# A nanobody against a bacterial CoA-binding domain-containing protein

The starting design was a nanobody (VHH) that sat against a mostly helical face of a bacterial CoA-binding domain-containing protein, using both its CDR loops and its framework. All structures and effects on binding here were computed, not measured.

Target sequence: MNVSDSEIKSLLQSYKSITVYGLSHDPSKPSHYVPVFIREKGWNVLGTYPKEHNVGSFPIFKNLNEIPKEDRKFIDVFRSSDKIPEVVDEIIALGGTEVLWLQLGISHPEAEKKAEDAGIKVVSNRCLIIEYNRFF

Starting nanobody: QVQLQESGGGLVQAGGSLRLSCAASGTTSSIPLEGWYRQAPGKERELVAGIFRDGRTFYADSVKSRFTISRDNAKNTVYLQMNSLKPEDTAVYYCAALLAGESVKFYWGQGTQVTVSS

The predicted pose of the binder on its target:
Amino acid sequence: MNVSDSEIKSLLQSYKSITVYGLSHDPSKPSHYVPVFIREKGWNVLGTYPKEHNVGSFPIFKNLNEIPKEDRKFIDVFRSSDKIPEVVDEIIALGGTEVLWLQLGISHPEAEKKAEDAGIKVVSNRCLIIEYNRFF
Amino acid sequence: QVQLQESGGGLVQAGGSLRLSCAASGTTSSIPLEGWYRQAPGKERELVAGIFRDGRTFYADSVKSRFTISRDNAKNTVYLQMNSLKPEDTAVYYCAALLAGESVKFYWGQGTQVTVSS
């Protein structure tokens, strides 16, 4: 629940790849401009989106299982809170995820606990841009 | 290109109020994310409050219910109303704005000092 500043800073320094669950083609949305921001910091950014791919600057996959394990250790989620249980079930079933980041306005305490019990570090209701600008 | 100018800082006694303003110039497009950060000497910079283009707001836990962020789009100005001020609110307050396009740029103001005396 309460991830410390030092833990968040450490997470942002420990990974070089991130998978964005729900990456949007609309540049006006956080689900687009957050991934752009992180890529400009030198990260390898991939995405999943259930419909056909139309974001030419990002590798977008229909399903999470199409992304290599080493590129989906850190998953950043832009899905409504009511969809988080199914996202958590999916990442647990696939294995290999180390960090689950739920963006600002997104939280689901029961699903978050399930992910934590499975050994996944969970950050919820936080914006990656905001946390990055706090420390770097 | 984009410039942010803070105003409204100063010295105030605990329990008092201040209103900070941040005027943006150098752009005609709406700004997708604006906010306030603060930094006290020897401490990490911390978020205070933010506001999205669609009007959604968010706050640090330490200021929730005491501070209110708002925006006047006609003036390209963001405000931070700070009520029930405490000595631990003492810091330099920075306005920040994110512009999104093919590239994402984050702009900072020069900062305005807020000092809360006990």

Residues are numbered sequentially along each chain, not by an antibody scheme.

In CDR3, Leu98 lay against target Tyr33 and Ile129, and Phe106 against target Ile129 and Asn133. Binder Val104 met target Tyr33, Val36 and Phe37 and made a backbone hydrogen bond to Glu40. Pro32 of CDR1 also rested on target Tyr33. In CDR2, Phe52 contacted target Pro30 and Leu104, while Phe58 spanned target Leu104 and Ile130.

From the framework, Tyr37 packed against target Asn133 and Arg134, Leu47 against Ile130, and Trp108 against Asn133. Binder Glu44 formed a salt bridge with target Lys9 and touched Phe135, and binder Arg45 hydrogen-bonded to the backbone of target Asn133.

Each trial was made on, and compared with, the best design up to that point, called the working design. All substitutions were in the binder.

## 1. Ala100→Leu

Ala100→Leu, in CDR3, was predicted to improve binding. Alanine had only grazed target Pro27 and Tyr33, whereas leucine packed against Tyr33. The longer nonpolar side chain probably covered aromatic surface that a methyl group could hardly reach. Leu100 entered the working design.

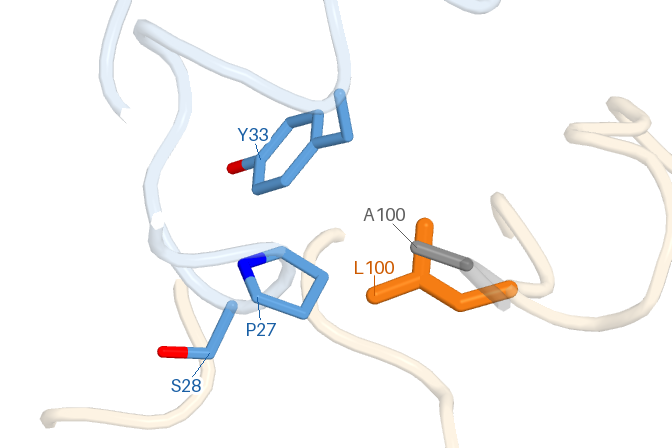
Ala100→Leu near target Pro27, Ser28 and Tyr33, with the old side chain in gray, the new one in orange and target residues in blue. Each close-up shows one of several predicted models, with close polar atoms joined by dashes; some don't hold up in repeat predictions, and the text doesn't count them.

## 2. Leu100→Met and Ser103→Tyr

With Leu100→Met and Ser103→Tyr together in CDR3, predicted binding was greatly reduced. Leucine had rested on target Tyr33, and serine had just brushed target Glu40. The variant could not be placed reliably on the target, so its contacts were unknown. Either the more flexible methionine or the much bulkier tyrosine could have been responsible, and neither was kept.

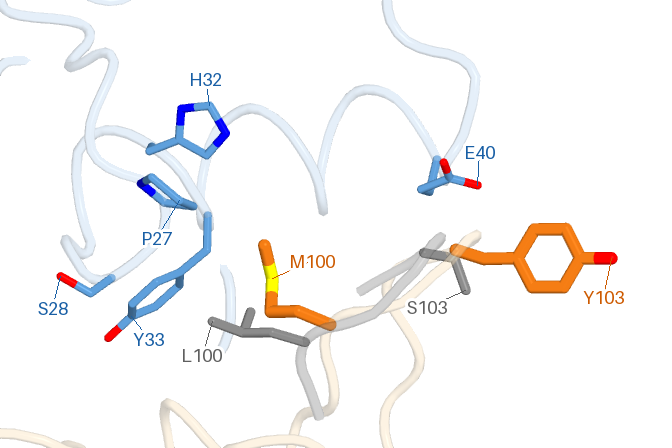
Leu100→Met and Ser103→Tyr with target Pro27, Ser28, His32, Tyr33 and Glu40.

## 3. Leu100→Pro

Leu100→Pro was predicted to impair binding severely. In place of a complex with leucine against target Tyr33, no dependable arrangement emerged. Proline has less reach, restricts the backbone and lacks an amide hydrogen, so it may have both given up the packing and distorted CDR3.

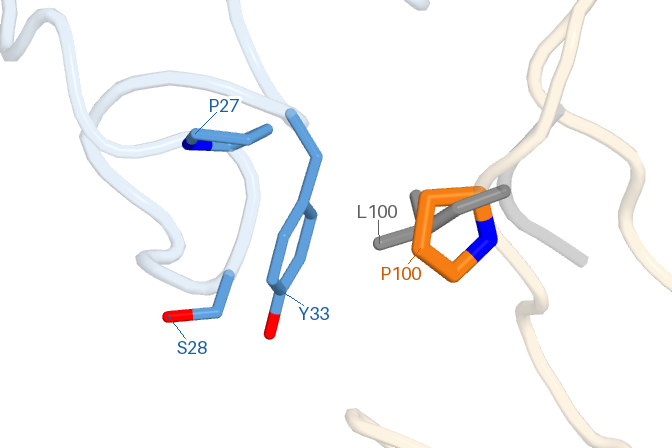
Leu100→Pro beside target Pro27, Ser28 and Tyr33.

## 4. Leu100→Phe

Predicted binding fell sharply with Leu100→Phe. An aromatic ring might seem a natural partner for target Tyr33, which leucine had contacted, but the nanobody no longer had a well-defined position. The space may suit a compact, branched side chain better than a broad, rigid ring. Leucine stayed.

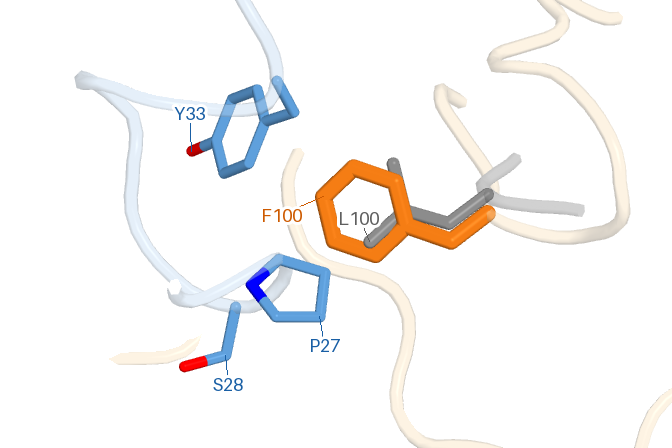
Leu100→Phe with target Pro27, Ser28 and Tyr33.

## 5. Phe58→Leu

Phe58→Leu, in CDR2, greatly improved predicted binding. Phenylalanine had packed against target Leu104 and Ile130, and leucine only skimmed them. Elsewhere, relative to the working design, binder Tyr37 gained packing on target Asn133 and lost it on Ile130.

Lighter contact does not by itself explain such a gain. One possibility is that removing the ring let the neighboring framework settle more comfortably against the target helix. Leu58 was carried forward with Leu100.

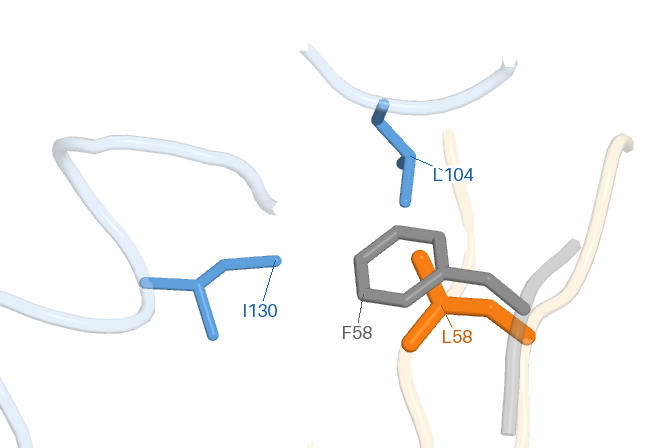
Phe58→Leu beside target Leu104 and Ile130.

## 6. Leu98→Tyr and Ser103→Met

The CDR3 pair Leu98→Tyr and Ser103→Met was predicted to impair binding strongly. Leu98 had bridged target Tyr33 and Ile129, while Ser103 had made only glancing contact with target Glu40. No trustworthy complex was obtained for the variant. A large ring with a polar tip could have crowded leucine's nonpolar site, although this trial did not separate the two substitutions.

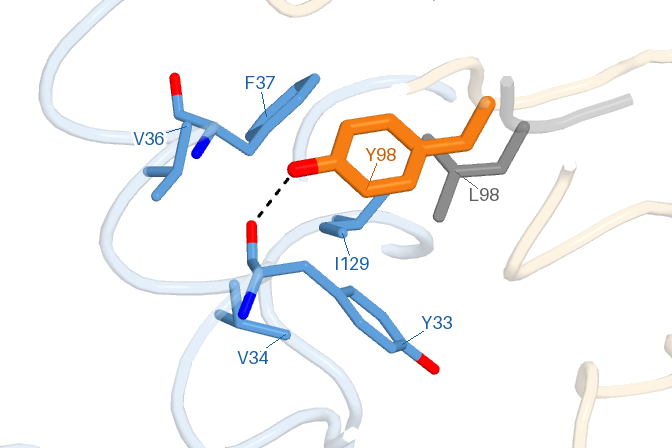
Leu98→Tyr among target Tyr33, Val34, Val36, Phe37 and Ile129.

## 7. Phe52→Tyr and Leu98→Asn

Combining Phe52→Tyr in CDR2 with Leu98→Asn in CDR3 left predicted binding much reduced. In the working design, Phe52 lay on target Leu104, and Leu98 on target Tyr33 and Ile129. The variant's placement was too uncertain to assign contacts. Both substitutions brought polar groups to largely nonpolar sites, where shedding water without gaining a hydrogen bond is costly, so either could have contributed.

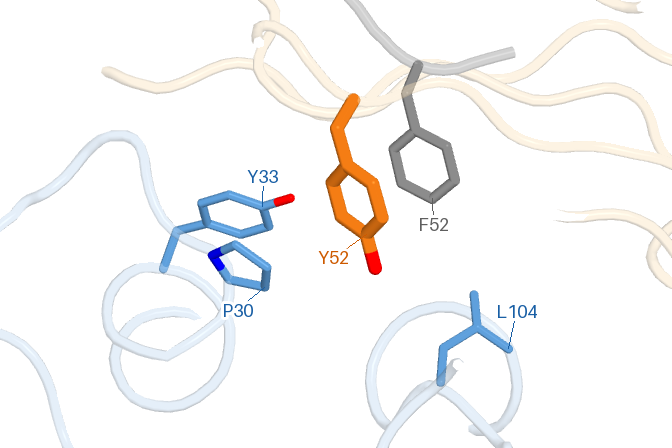
Phe52→Tyr with target Pro30, Tyr33 and Leu104.

## 8. Leu100→Phe

Leu100→Phe, now in a design carrying Leu58, again caused a large drop in predicted binding. Leucine's packing on target Tyr33 gave way to a poorly defined complex, as in trial 4. The change in CDR2 had apparently done nothing to accommodate a ring at this CDR3 position.

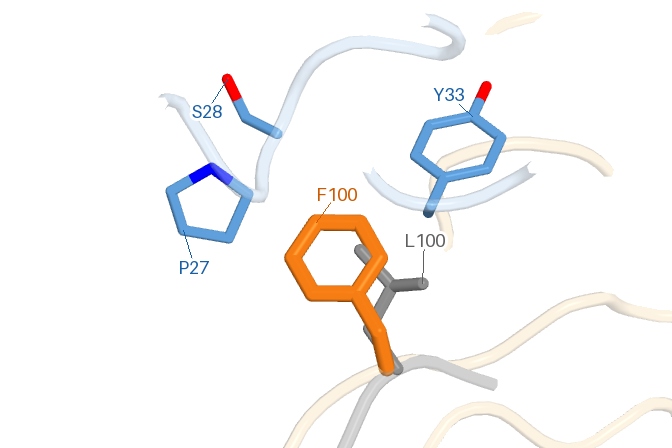
Leu100→Phe near target Pro27, Ser28 and Tyr33.

## 9. Thr28→Val

After Thr28→Val in CDR1, predicted binding was essentially unchanged. Neither residue made a consistent contact with the target. Exchanging a hydroxyl for a methyl group preserves the side chain's shape, and away from the interface the added hydrophobicity presumably had nothing to act on. The working design retained threonine.

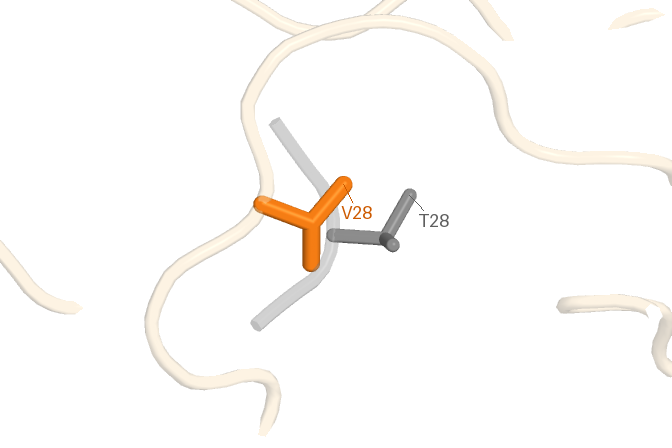
Thr28→Val, with no target residue close enough to be drawn.

## 10. Leu33→Phe and Glu34→Met

Together, the CDR1 substitutions Leu33→Phe and Glu34→Met were predicted to improve binding. Binder residue 33 packed against target Ile130 both before and after, while residue 34 had no lasting target contact in either form.

The larger ring may have covered the isoleucine more fully, or replacing a charged glutamate with a nonpolar methionine may have helped the surrounding binder residues pack. Neither was tested alone, so the gain belonged to the pair. Both joined the working design.

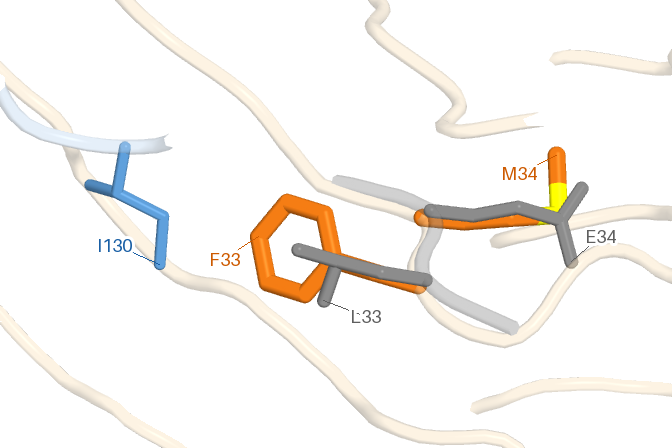
Leu33→Phe and Glu34→Met with target Ile130.

## 11. Phe52→Trp and Leu58→Tyr

Phe52→Trp with Leu58→Tyr, both in CDR2, reduced predicted binding by a wide margin. Both positions kept their packing on target Leu104, and tryptophan additionally reached target Ile130, so no lost contact explained the result. Two enlarged side chains may have crowded this patch. That would agree with the advantage of leucine over phenylalanine in trial 5, though the loss could not be assigned to one substitution.

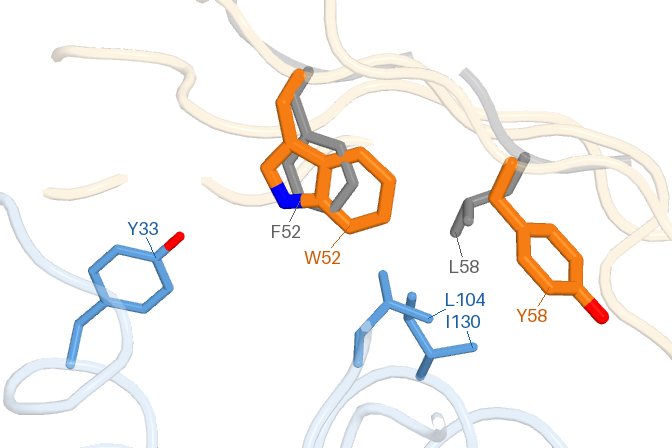
Phe52→Trp and Leu58→Tyr near target Tyr33, Leu104 and Ile130.

## 12. Leu100→Phe

With Phe33 and Met34 in the binder, Leu100→Phe was once more predicted to impair binding severely. Leucine had still been lying against target Tyr33, and the phenylalanine variant found no reliable seat. The same outcome in three backgrounds suggested a local problem of shape.

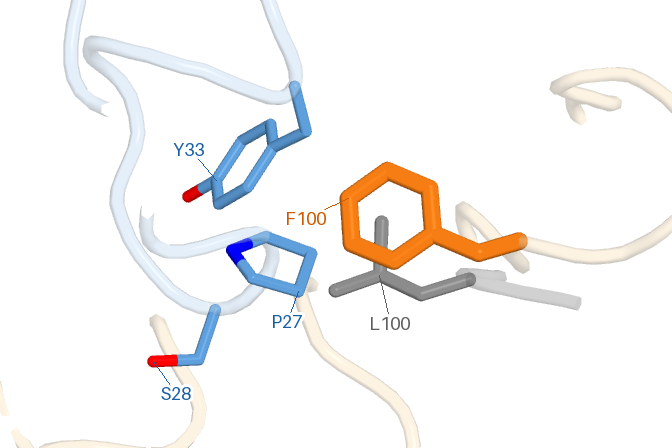
Leu100→Phe alongside target Pro27, Ser28 and Tyr33.

## 13. Leu58→Asn

A steep loss of predicted binding followed Leu58→Asn in CDR2. Leucine packed against target Leu104 in the working design, and so did asparagine. The two are similar in size, which pointed to polarity as the likely cause: an amide gains little from a hydrocarbon neighbor in return for the water it gives up. Taken with trial 5, this suggested that position 58 favored a side chain both modest in size and nonpolar.

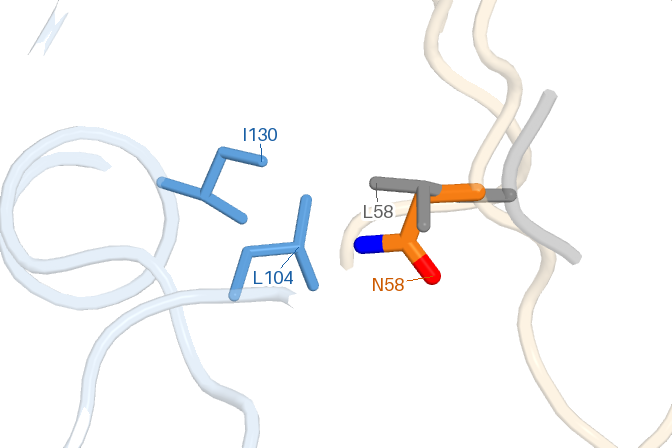
Leu58→Asn beside target Leu104 and Ile130.

## 14. Pro32→Leu and Leu98→Tyr

Pro32→Leu in CDR1 and Leu98→Tyr in CDR3 were jointly predicted to weaken binding greatly. Both original residues had contacted target Tyr33, with Leu98 also meeting Ile129, and the new complex was too uncertain to interpret. Enlarging two neighbors of the same tyrosine may have overfilled the space around it. Tyr98 was shared with trial 6, but again it came with a second change.

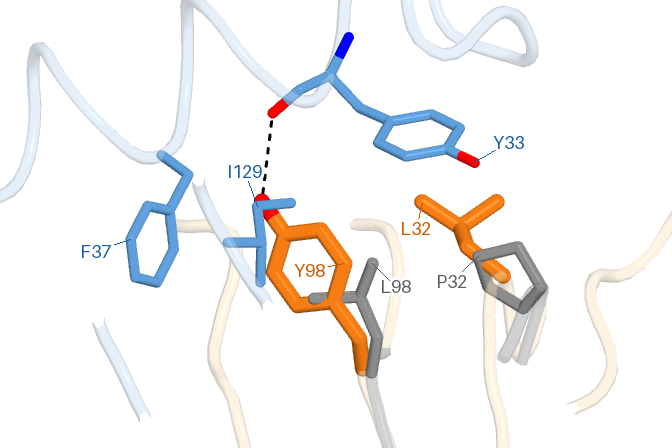
Leu98→Tyr and Pro32→Leu with target Tyr33, Phe37 and Ile129.

## 15. Leu100→Lys

Predicted binding was much poorer with Leu100→Lys. Lysine kept leucine's contact with target Tyr33 and extended to target Pro27. Its methylene chain can lie along such rings, but it ends in a positive charge that neither residue can balance. The cost of partly burying that charge may have outweighed the wider contact.

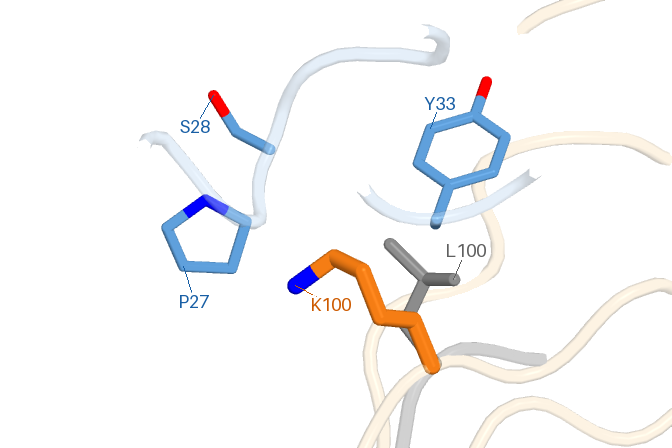
Leu100→Lys near target Pro27, Ser28 and Tyr33.

## 16. Leu98→Tyr

On its own, Leu98→Tyr was predicted to impair binding heavily. Where leucine had fitted against target Tyr33 and Ile129, tyrosine yielded no credible arrangement, probably because it was too bulky or too polar for the site. This substitution could therefore have been enough to cause the losses in trials 6 and 14, leaving the separate effects of Met103 and Leu32 unknown.

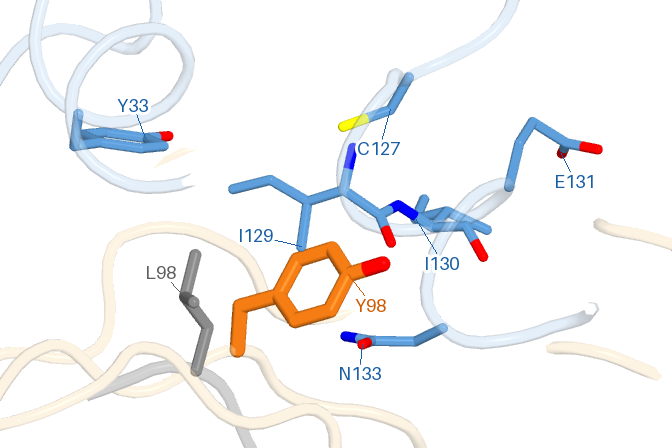
Leu98→Tyr among target Tyr33, Cys127, Ile129, Ile130, Glu131 and Asn133.

## 17. Phe106→Val

Phe106→Val, in CDR3, reduced predicted binding. Phenylalanine had lain across target Ile129 and Asn133, whereas valine reached only Asn133. The shorter side chain's loss of hydrophobic contact with the isoleucine was the likely reason, and Phe106 remained.

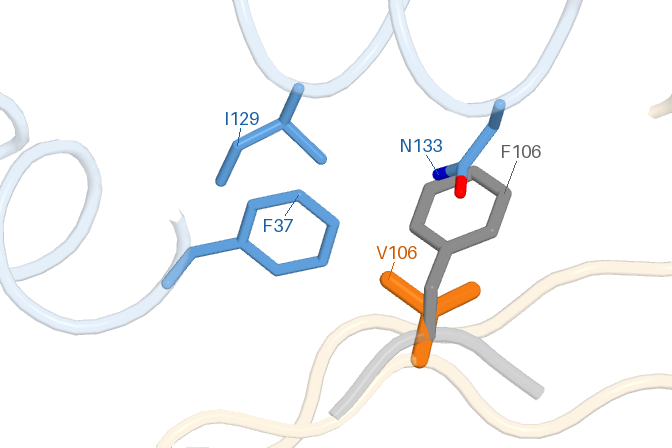
Phe106→Val with target Phe37, Ile129 and Asn133.

## 18. Pro32→Ala and Arg53→Ser

With Pro32→Ala in CDR1 and Arg53→Ser in CDR2, predicted binding was improved. Alanine rested on target Tyr33 as proline had, and neither residue at binder position 53 engaged the target steadily, so the contacts did not explain the gain. A less constrained CDR1 backbone or the removal of a long, charged side chain might have helped. Both substitutions were kept.

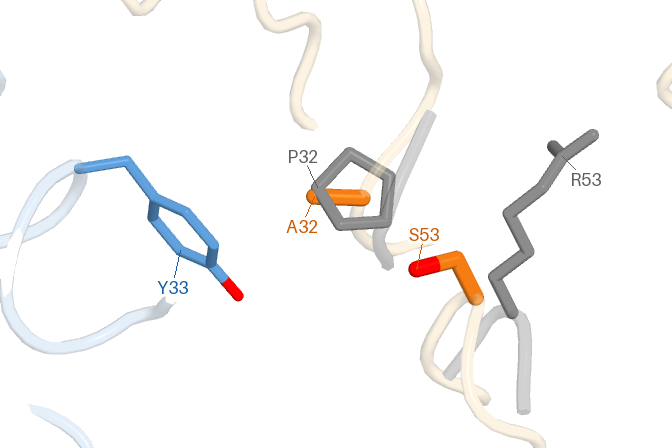
Pro32→Ala and Arg53→Ser with target Tyr33.

## The final design

The design from trial 18 was the best overall, with a confidently modelled interface and predicted binding far better than at the start. It carried Pro32→Ala, Leu33→Phe, Glu34→Met, Arg53→Ser, Phe58→Leu and Ala100→Leu.

Final nanobody: QVQLQESGGGLVQAGGSLRLSCAASGTTSSIAFMGWYRQAPGKERELVAGIFSDGRTLYADSVKSRFTISRDNAKNTVYLQMNSLKPEDTAVYYCAALLLGESVKFYWGQGTQVTVSS

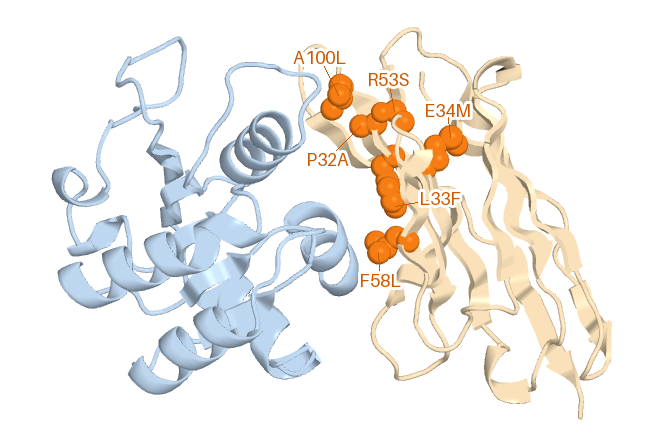
The whole final complex, with the target in pale blue, the binder in pale orange and the side chains that differ from the start as orange spheres.

## What this target wants from a binder

The predictions favored nonpolar side chains of closely matched size on two patches. Around target Tyr33 and Ile129, they preferred leucine at binder positions 98 and 100, and phenylalanine over valine at 106. Around target Leu104 and Ile130, they preferred leucine at binder position 58, alongside Phe33 and Phe52. Phe33 with Met34, and Ala32 with Ser53, were supported only as pairs.

Other binder residues helped carry the modelled interface but were never varied. Val104 kept its packing and its backbone hydrogen bond to target Glu40, and Glu44 its salt bridge to target Lys9. Binder Tyr37 and Arg45 hydrogen-bonded to the target backbone at Ile130 and Asn133, respectively, with binder Leu47 and Trp108 packed against the same residues.

The predictions disfavored tyrosine at binder position 98, phenylalanine, proline or lysine at 100, and phenylalanine or asparagine at 58. Touching more of the target was no guarantee of better predicted binding, and fit and polarity appeared to matter more.